Side-chain replacements in a minibinder against a FadR family regulator

A threonine near the end of a helix is the landmark of this site on the FadR family transcriptional regulator from Nordella sp. HKS 07. The starting minibinder, 89 residues long, packs around it and hydrogen-bonds to its backbone. The target sequence may represent just one domain of the regulator.

Target: MRQVSERTARKSKVKLQAIAGALQPVNAGVAQSVVEQILDLVRTGMLRSGDRLPSERELIEILNISRPSLREAIRALSTLGVVETHHGGGGLCHRP

Starting binder: MSREELLREAERLAEEVFRIVMRPGPPDYNAIARRHRRAHRIYRELGETELARRYLRFIRRTERLIENPAGAPGEDEIEVADDLAEWLQ

Here is the predicted structure of the unmutated complex.
Amino acid sequence: MRQVSERTARKSKVKLQAIAGALQPVNAGVAQSVVEQILDLVRTGMLRSGDRLPSERELIEILNISRPSLREAIRALSTLGVVETHHGGGGLCHRP
Amino acid sequence: MSREELLREAERLAEEVFRIVMRPGPPDYNAIARRHRRAHRIYRELGETELARRYLRFIRRTERLIENPAGAPGEDEIEVADDLAEWLQ
């Protein structure tokens, strides 16, 4: 039981680490750069339907951007139909 | 308009939304919503039921951003959308 639980947790952590490693700090054109990086991950198959991205806190650190800049990028991606956001802690019940 | 002309117009609208998103500064969400509503109408006229439903979801998401541009406090999870592949392929 312990080894099976660790293996499942390890696989989830590996995917999140791979996603985080593919993102790069932003130097200019902050929201646009974030949008382009996420679109590139989708185009290459790194991100697929239903995948979770790193948390807002993690993305801020990885991309080296402010929280307002990240939110602008996420809003843009949402209007493009690339991502969805789920409210407060309880995103476990978003299915019909 | 012919079927081909309608499809070309829907493609043009999607390109315009991308351009609006990629402008510096906050997006003009009203301009985005107008284009999603036009594309929705086109796909309904063409009988493209699945695409029309997807554009209704895009409209609703954009309208929520118009109502609350800062977003909800405490948002924690960002997921790749279920209907991702159509315009990216």

The binder's helices rest mainly on target Arg75 to Gly81, a stretch that includes this threonine, Thr79. Binder residues 77 to 80 form a short strand, bonded through the backbone to both the target segment from Gly50 to Leu53 and the one from Glu84 to His86. The binder's tail then reaches target Leu39 and Val42.

All structures and outcomes here are computed, and none has been checked by experiment. Each variant is made from the best design so far, called the reference, and compared with it. Replacements are always in the binder.

1. Phe58 goes to Tyr, Val80 to Ile and Ala81 to Glu. Phe58 lies against target Gly81, Val80 against target Leu47, Arg48 and Ser49, and Ala81 against target Val83. The modelled interaction gets much stronger, and this variant becomes the reference. Tyr58 and Ile80 keep the same partners, while Glu81 spreads over target Gly81 to Val83 despite the like charge of target Glu84 nearby. Fuller packing at the end of the strand may be responsible, but no single replacement can take the credit.

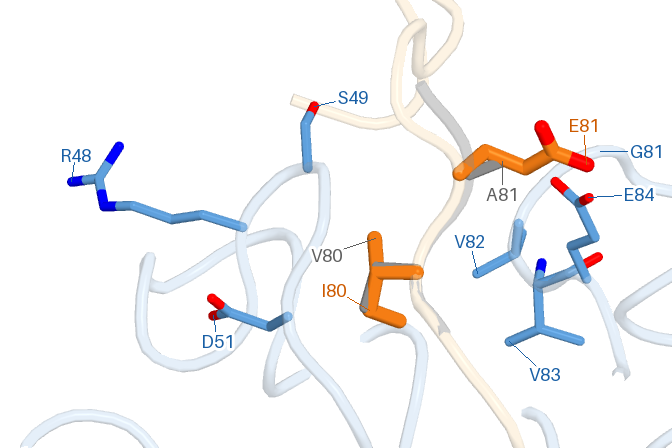
Val80 to Ile and Ala81 to Glu near target Arg48, Ser49 and Val82 to Glu84, with old side chains gray, new ones orange and target residues blue. These views use one predicted model apiece and draw its polar contacts as dashes; a bond that most other predictions lack is treated as absent in the text.

2. Val21 to Ile, Ile32 to Val and Ala70 to Val come together. Val21, in the first helix, contacts target Ala76 and Leu80, Ile32 grazes target Thr79, and the Ala70 backbone bonds to target Arg75. Predicted binding is essentially unchanged, so the reference stays. The contacts persist, and Val70 adds a backbone hydrogen bond to target Arg71. These positions seem to tolerate modest changes in aliphatic size.

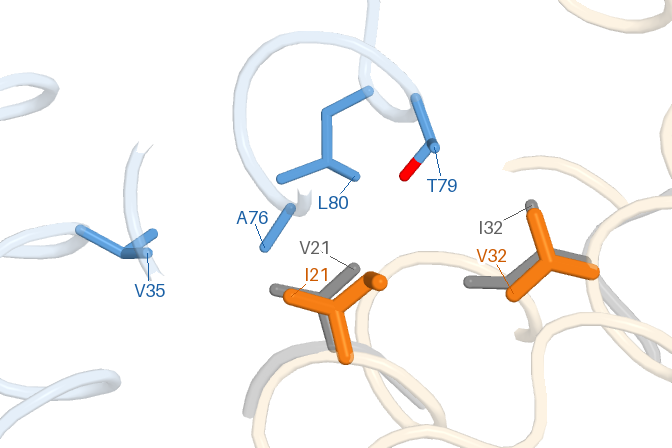
Val21 to Ile and Ile32 to Val beside target Val35, Ala76, Thr79 and Leu80.

3. This variant changes Pro24 to Thr, Arg61 to Tyr and Glu81 to Tyr. Pro24 only brushes target Gln32, Arg61 in the third helix bonds to the backbone of target Ser78, and Glu81 covers target Gly81 to Val83. The combination is disfavored by the calculation and is dropped. Tyr61 lies across target Arg75, Ser78 and Thr79, and Tyr81 bonds to target Glu84, but the hydrogen bonds from these positions to target Ser78 and Ser49 disappear. Thr24 has no lasting contact. The rings may disturb the backbone fit more than their packing repays.

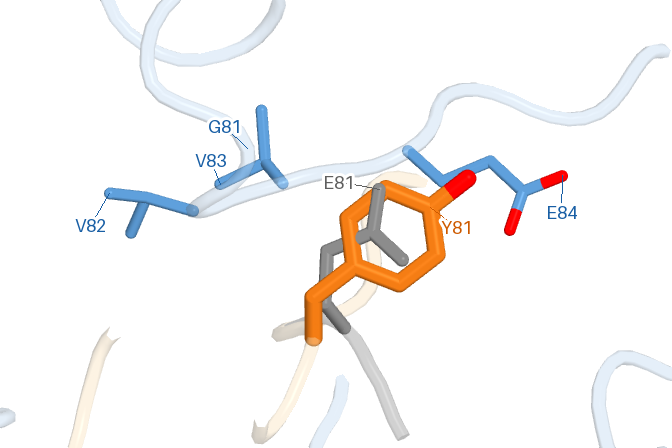
Glu81 to Tyr against target Gly81, Val82, Val83 and Glu84.

4. Leu65 to Val is a lone replacement in the third helix, where the leucine leans on target Arg75. It is predicted to strengthen binding greatly and is carried forward. Valine still meets Arg75, and binder Gly74 gains a backbone hydrogen bond with target Gly88. The local contacts do not explain so large a gain; perhaps the shorter side chain lets the helix and following loop settle better.

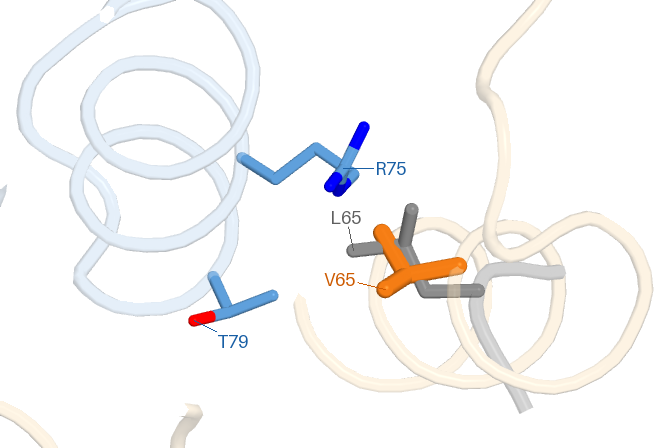
Leu65 to Val beside target Arg75 and Thr79.

5. Val21 goes to Ser, Ile78 to Pro and Glu79 to Ile. Val21 touches target Leu80. In the strand, Ile78 sits among target Leu53, Ile74 and Val83 and pairs with the Leu53 backbone, while Glu79 engages target Arg52, Glu84 and His86. The modelled interface deteriorates severely, and the variant is discarded. The binder can no longer be placed reliably, so there are no new contacts to read. Proline is the natural suspect, since it lacks an amide hydrogen and fits strands poorly, though the other replacements may contribute.

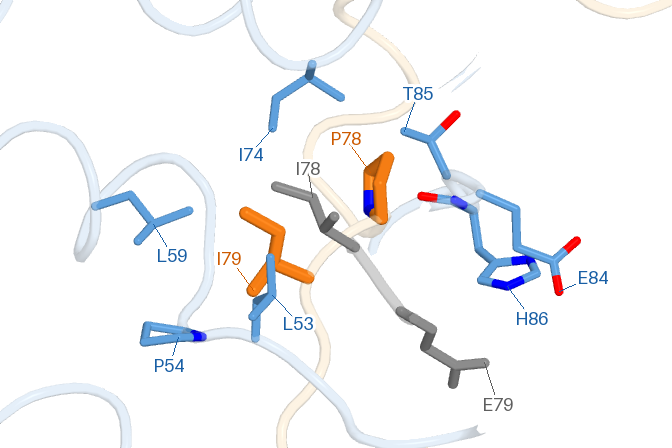
Ile78 to Pro and Glu79 to Ile, laid onto the reference pose, near target Leu53, Ile74, Glu84 and His86.

6. Arg61 to Asn replaces a side chain that now both bonds to the backbone of target Ser78 and forms a salt bridge with target Glu84. The calculation has no real preference, and the reference is retained. Asn61 preserves the Ser78 hydrogen bond without the salt bridge, suggesting that this charge pair adds little overall.

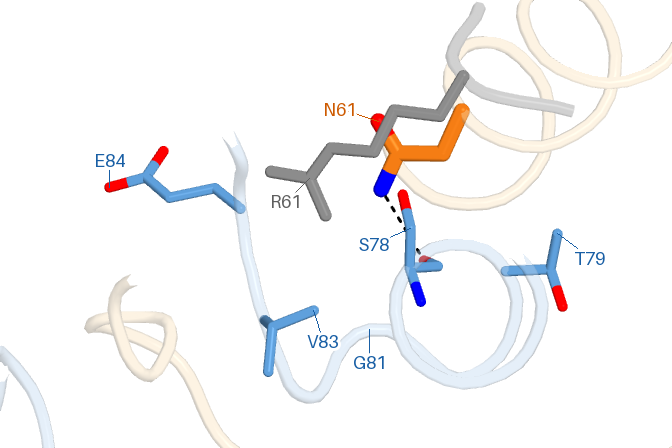
Arg61 to Asn near target Ser78, Thr79 and Glu84.

7. Pro69 to Glu and Ala70 to Asp alter the loop, and Glu77 to Lys the strand. The Pro69 backbone bonds to target Arg75, Ala70 skims target Arg71 and Arg75, and Glu77 lies against target His86 and Gly88. Predicted binding is far weaker, so none is kept. Neither new acid finds a stable partner. Lys77 retains backbone pairing with target His86 but brings a positive charge close to target Arg52. That repulsion and the lost loop contacts may both matter.

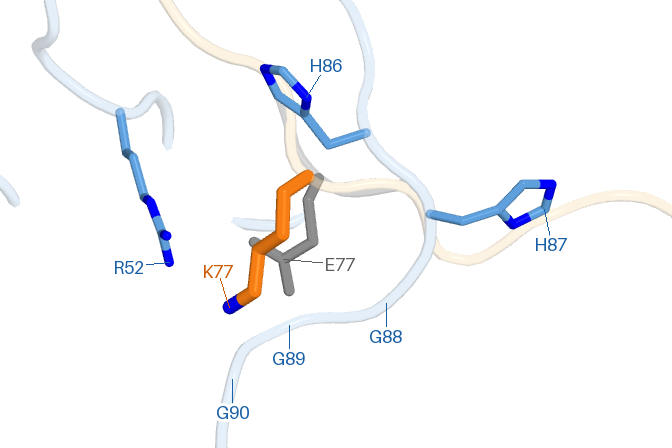
Glu77 to Lys near target Arg52, His86 and Gly88.

8. Ile32 goes to Val, Gly74 to Pro and Asp76 to Glu. Ile32 scarcely reaches target Thr79. In the loop, the Gly74 backbone bonds to target His87 and Gly88, and Asp76 bonds to target His86 and Gly88 while touching target Glu56. The modelled interaction gets weaker, and the reference stands. Those loop hydrogen bonds are lost as Pro74 moves against target Arg71 and Glu76 against target Thr85 and His87. Because Val32 is tolerated in variant 2, the reshaped loop is the likelier cause.

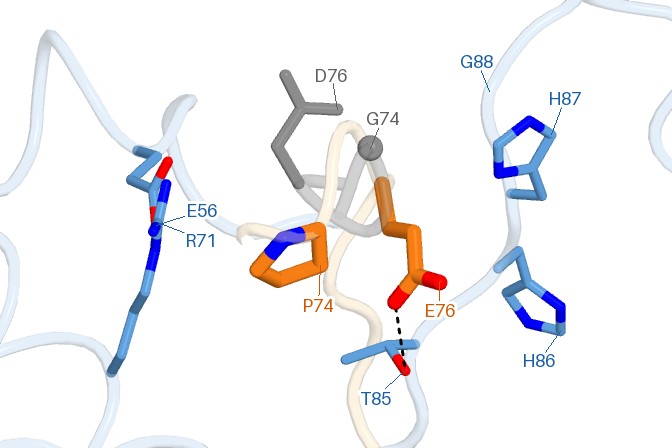
Gly74 to Pro and Asp76 to Glu among target Glu56, Arg71 and Thr85 to Gly88.

9. Glu86 to Asp shortens a tail residue that has no persistent contact with the target. Predicted binding holds level, and the replacement is not adopted. Asp86 is equally unengaged, which probably explains the indifference.

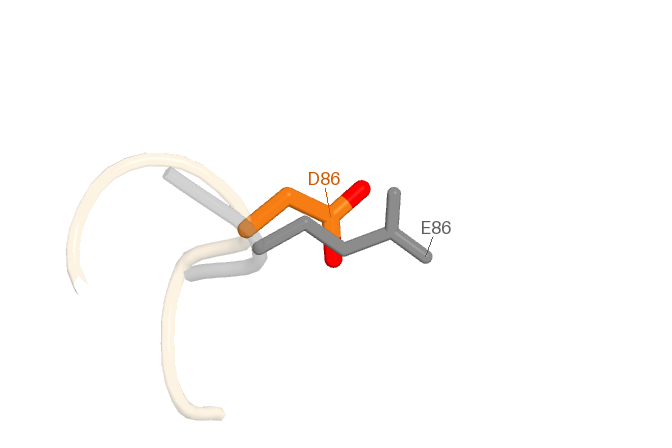
Glu86 to Asp, with no target residue close enough to draw.

10. Ile80 to Ala trims the strand residue that lies along target Leu47, Arg48 and Ser49 and pairs with the backbone of target Gly50 and Asp51. This is strongly disfavored by the calculation, and Ile80 stays. No dependable bound arrangement emerges. Alanine could in principle make the same backbone bonds, so the branched hydrophobic side chain, valine or isoleucine, appears necessary to seat the strand.

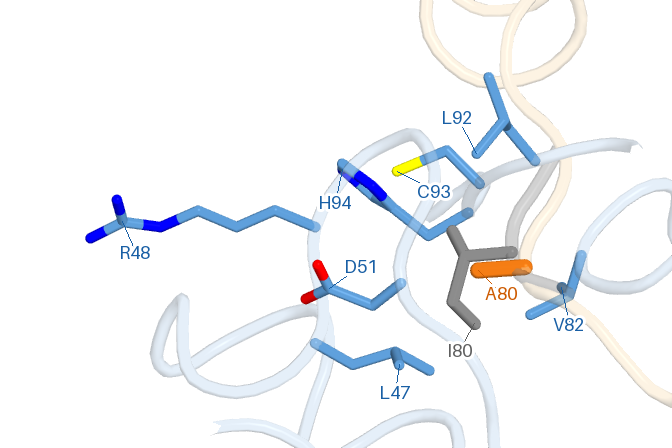
Ile80 to Ala with target Leu47, Arg48, Asp51 and Val82.

11. The replacements are Val65 to Tyr, Asp76 to Phe and Glu77 to Gln. Val65 rests on target Arg75, while both acids engage target His86 and Gly88. The modelled interface deteriorates sharply, and the variant is set aside. Tyr65 reaches further, to target Ser78 and Thr79, and Gln77 keeps only its backbone pairing. Phe76 touches target Glu56 and Thr85 but lacks the aspartate's hydrogen bonds. Excess bulk at position 65 would fit the preference for valine over leucine, although its effect is not isolated here.

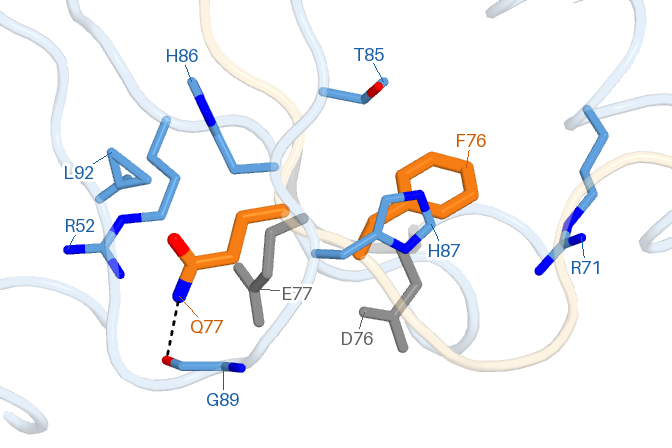
Asp76 to Phe and Glu77 to Gln near target Arg52, Arg71, Thr85 and His86.

12. Glu77 goes to Asp, Glu81 to Arg and Asp82 to Ile. Glu77 and Glu81 pair with the backbones of target His86 and Val82 respectively, and both Glu81 and Asp82 lie near the negative charge of target Glu84. The set is predicted to weaken binding and is not kept. The binder shifts: Ile82 takes up the target Leu47 to Asp51 site previously held by Ile80, Arg81 approaches target Arg52, and Asp77 forms a salt bridge with target Arg57. The new isoleucine may encourage a competing, less favorable strand register.

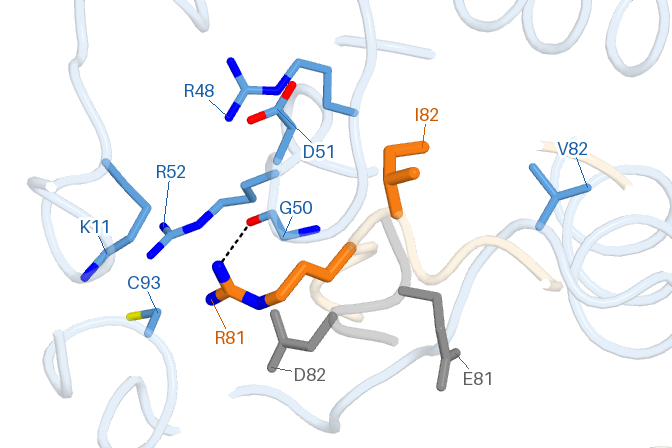
Glu81 to Arg and Asp82 to Ile, with the old binder laid onto the new pose, near target Arg48, Gly50, Asp51 and Arg52.

13. Glu75 to Asp shortens a loop residue that bonds to target Thr85 and touches target His86. The modelled interaction is about as strong as before, leaving the reference in place. Asp75 forms a salt bridge with target Arg67 but also sits against the like-charged target Glu56. Neighboring residues change contacts too, so the loop may have several comparable arrangements.

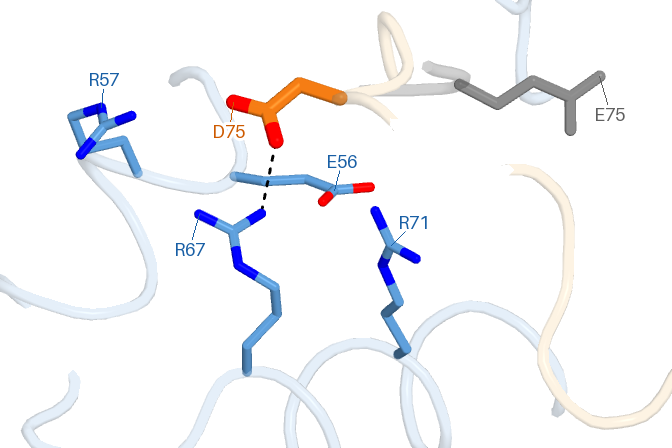
Glu75 to Asp, with the old binder laid onto the new pose, near target Glu56, Arg57, Arg67 and Arg71.

14. Arg61 to Asn returns, joined by Glu81 to Ser and Ala85 to Pro. Arg61 engages target Ser78 and Glu84, Glu81 lies on target Gly81 and Val82 near that same glutamate, and Ala85 has no regular partner. The modelled interface improves, and this becomes the reference. Asn61 bonds to target Ser78 and Glu84, Ser81 makes backbone bonds to target Ser49 and Val82, and Pro85 lightly touches target Leu80 to Val82. Binder Arg57 now supplies a salt bridge to target Glu84. Since Asn61 alone is neutral, the gain may come from relieving repulsion at position 81, stiffening the tail, or the combination.

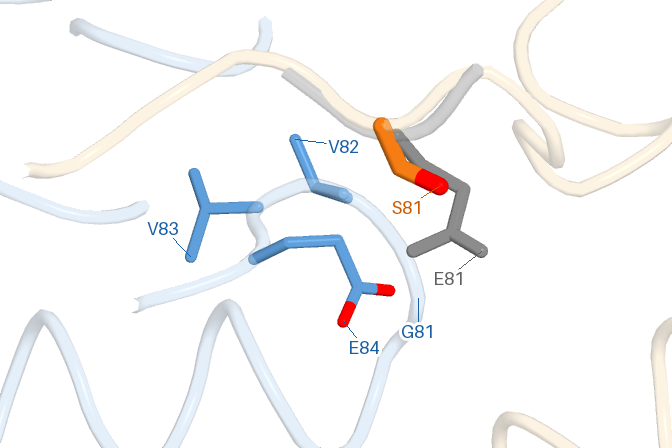
Glu81 to Ser against target Gly81, Val82, Val83 and Glu84.

15. Tyr29 goes to Leu, Glu75 to Asp and Ile78 to Val. Tyr29, in the second helix, bonds to target Glu72 and leans on target Thr79, Glu75 now contacts target Glu56, and Ile78 sits among target Leu53, Ile74 and Val83. Predicted binding hardly moves, and the reference is unchanged. Leu29 and Asp75 make only glancing contacts, whereas Val78 keeps all the isoleucine's partners. Valine, also beta-branched, seems to suit the strand, and binder Ile32 may compensate for the lost ring by closing on target Thr79.

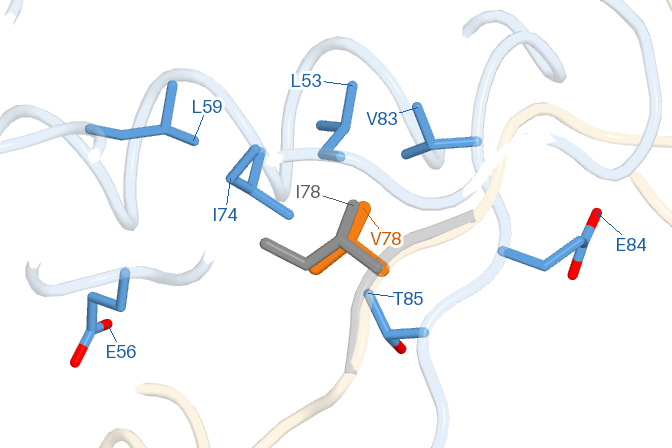
Ile78 to Val among target Leu53, Ile74 and Val83.

16. Arg57 to Asn is combined with Glu75 to His and Asp76 to Leu. The old residues contact target Glu84, Glu56 and Thr85 respectively. The calculation neither favors nor disfavors the variant, so the reference remains. Asn57 trades the salt bridge for a hydrogen bond, His75 pairs with the backbone of target Gly88, and Leu76 settles among target Glu56, Arg71, Thr85 and His87. The loop apparently exchanges one set of contacts for another of similar worth.

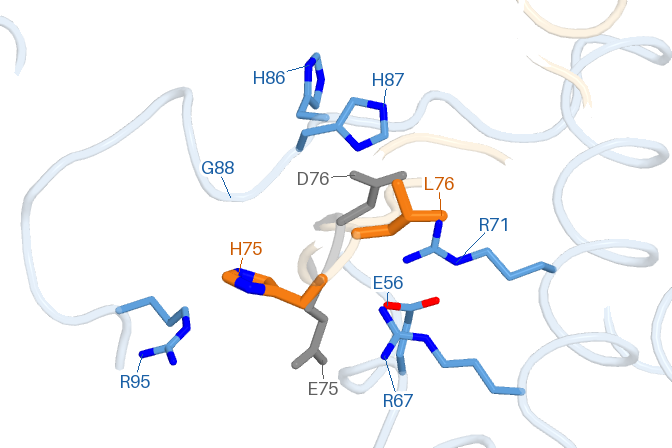
Glu75 to His and Asp76 to Leu near target Glu56, Arg71, His87 and Gly88.

The best design overall is variant 14, whose predicted binding is far stronger than that of the starting binder and whose interface is modelled with confidence. Relative to the start, it carries Phe58 to Tyr, Arg61 to Asn, Leu65 to Val, Val80 to Ile, Ala81 to Ser and Ala85 to Pro.

Final binder: MSREELLREAERLAEEVFRIVMRPGPPDYNAIARRHRRAHRIYRELGETELARRYLRYIRNTERVIENPAGAPGEDEIEISDDLPEWLQ

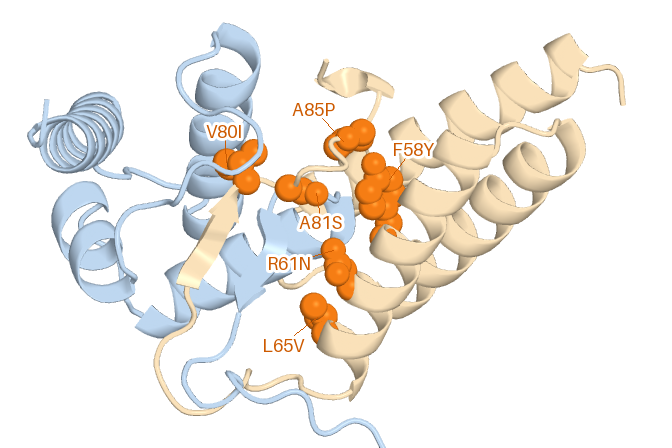
The final complex, with the target pale blue, the binder pale orange and the side chains that differ from the start as orange spheres.

Against this target, the predictions favor a short binder strand with intact backbone pairing and branched hydrophobic side chains. Ile80, against target Leu47 to Ser49, is the best-supported anchor, and position 78 accepts isoleucine or valine against target Leu53, Ile74 and Val83. In the third helix, a compact valine at position 65 is much preferred to leucine opposite target Arg75. The best design also has asparagine at 61 and serine at 81, both uncharged near target Glu84, and keeps glutamate at 77, though support for these comes from combined replacements. Binder Met22, His36, Thr62 and Leu88 contact the target's helices in both the starting and final designs but are untested. Binder positions 32, 75 and 86 appear permissive.

The predictions most clearly disfavor cutting position 80 back to alanine. With less certainty about individual causes, they also argue against proline at binder positions 74 or 78, tyrosine at 61, 65 or 81, positive charges near target Arg52, and a hydrophobic residue at 82 that could compete with Ile80 for its site.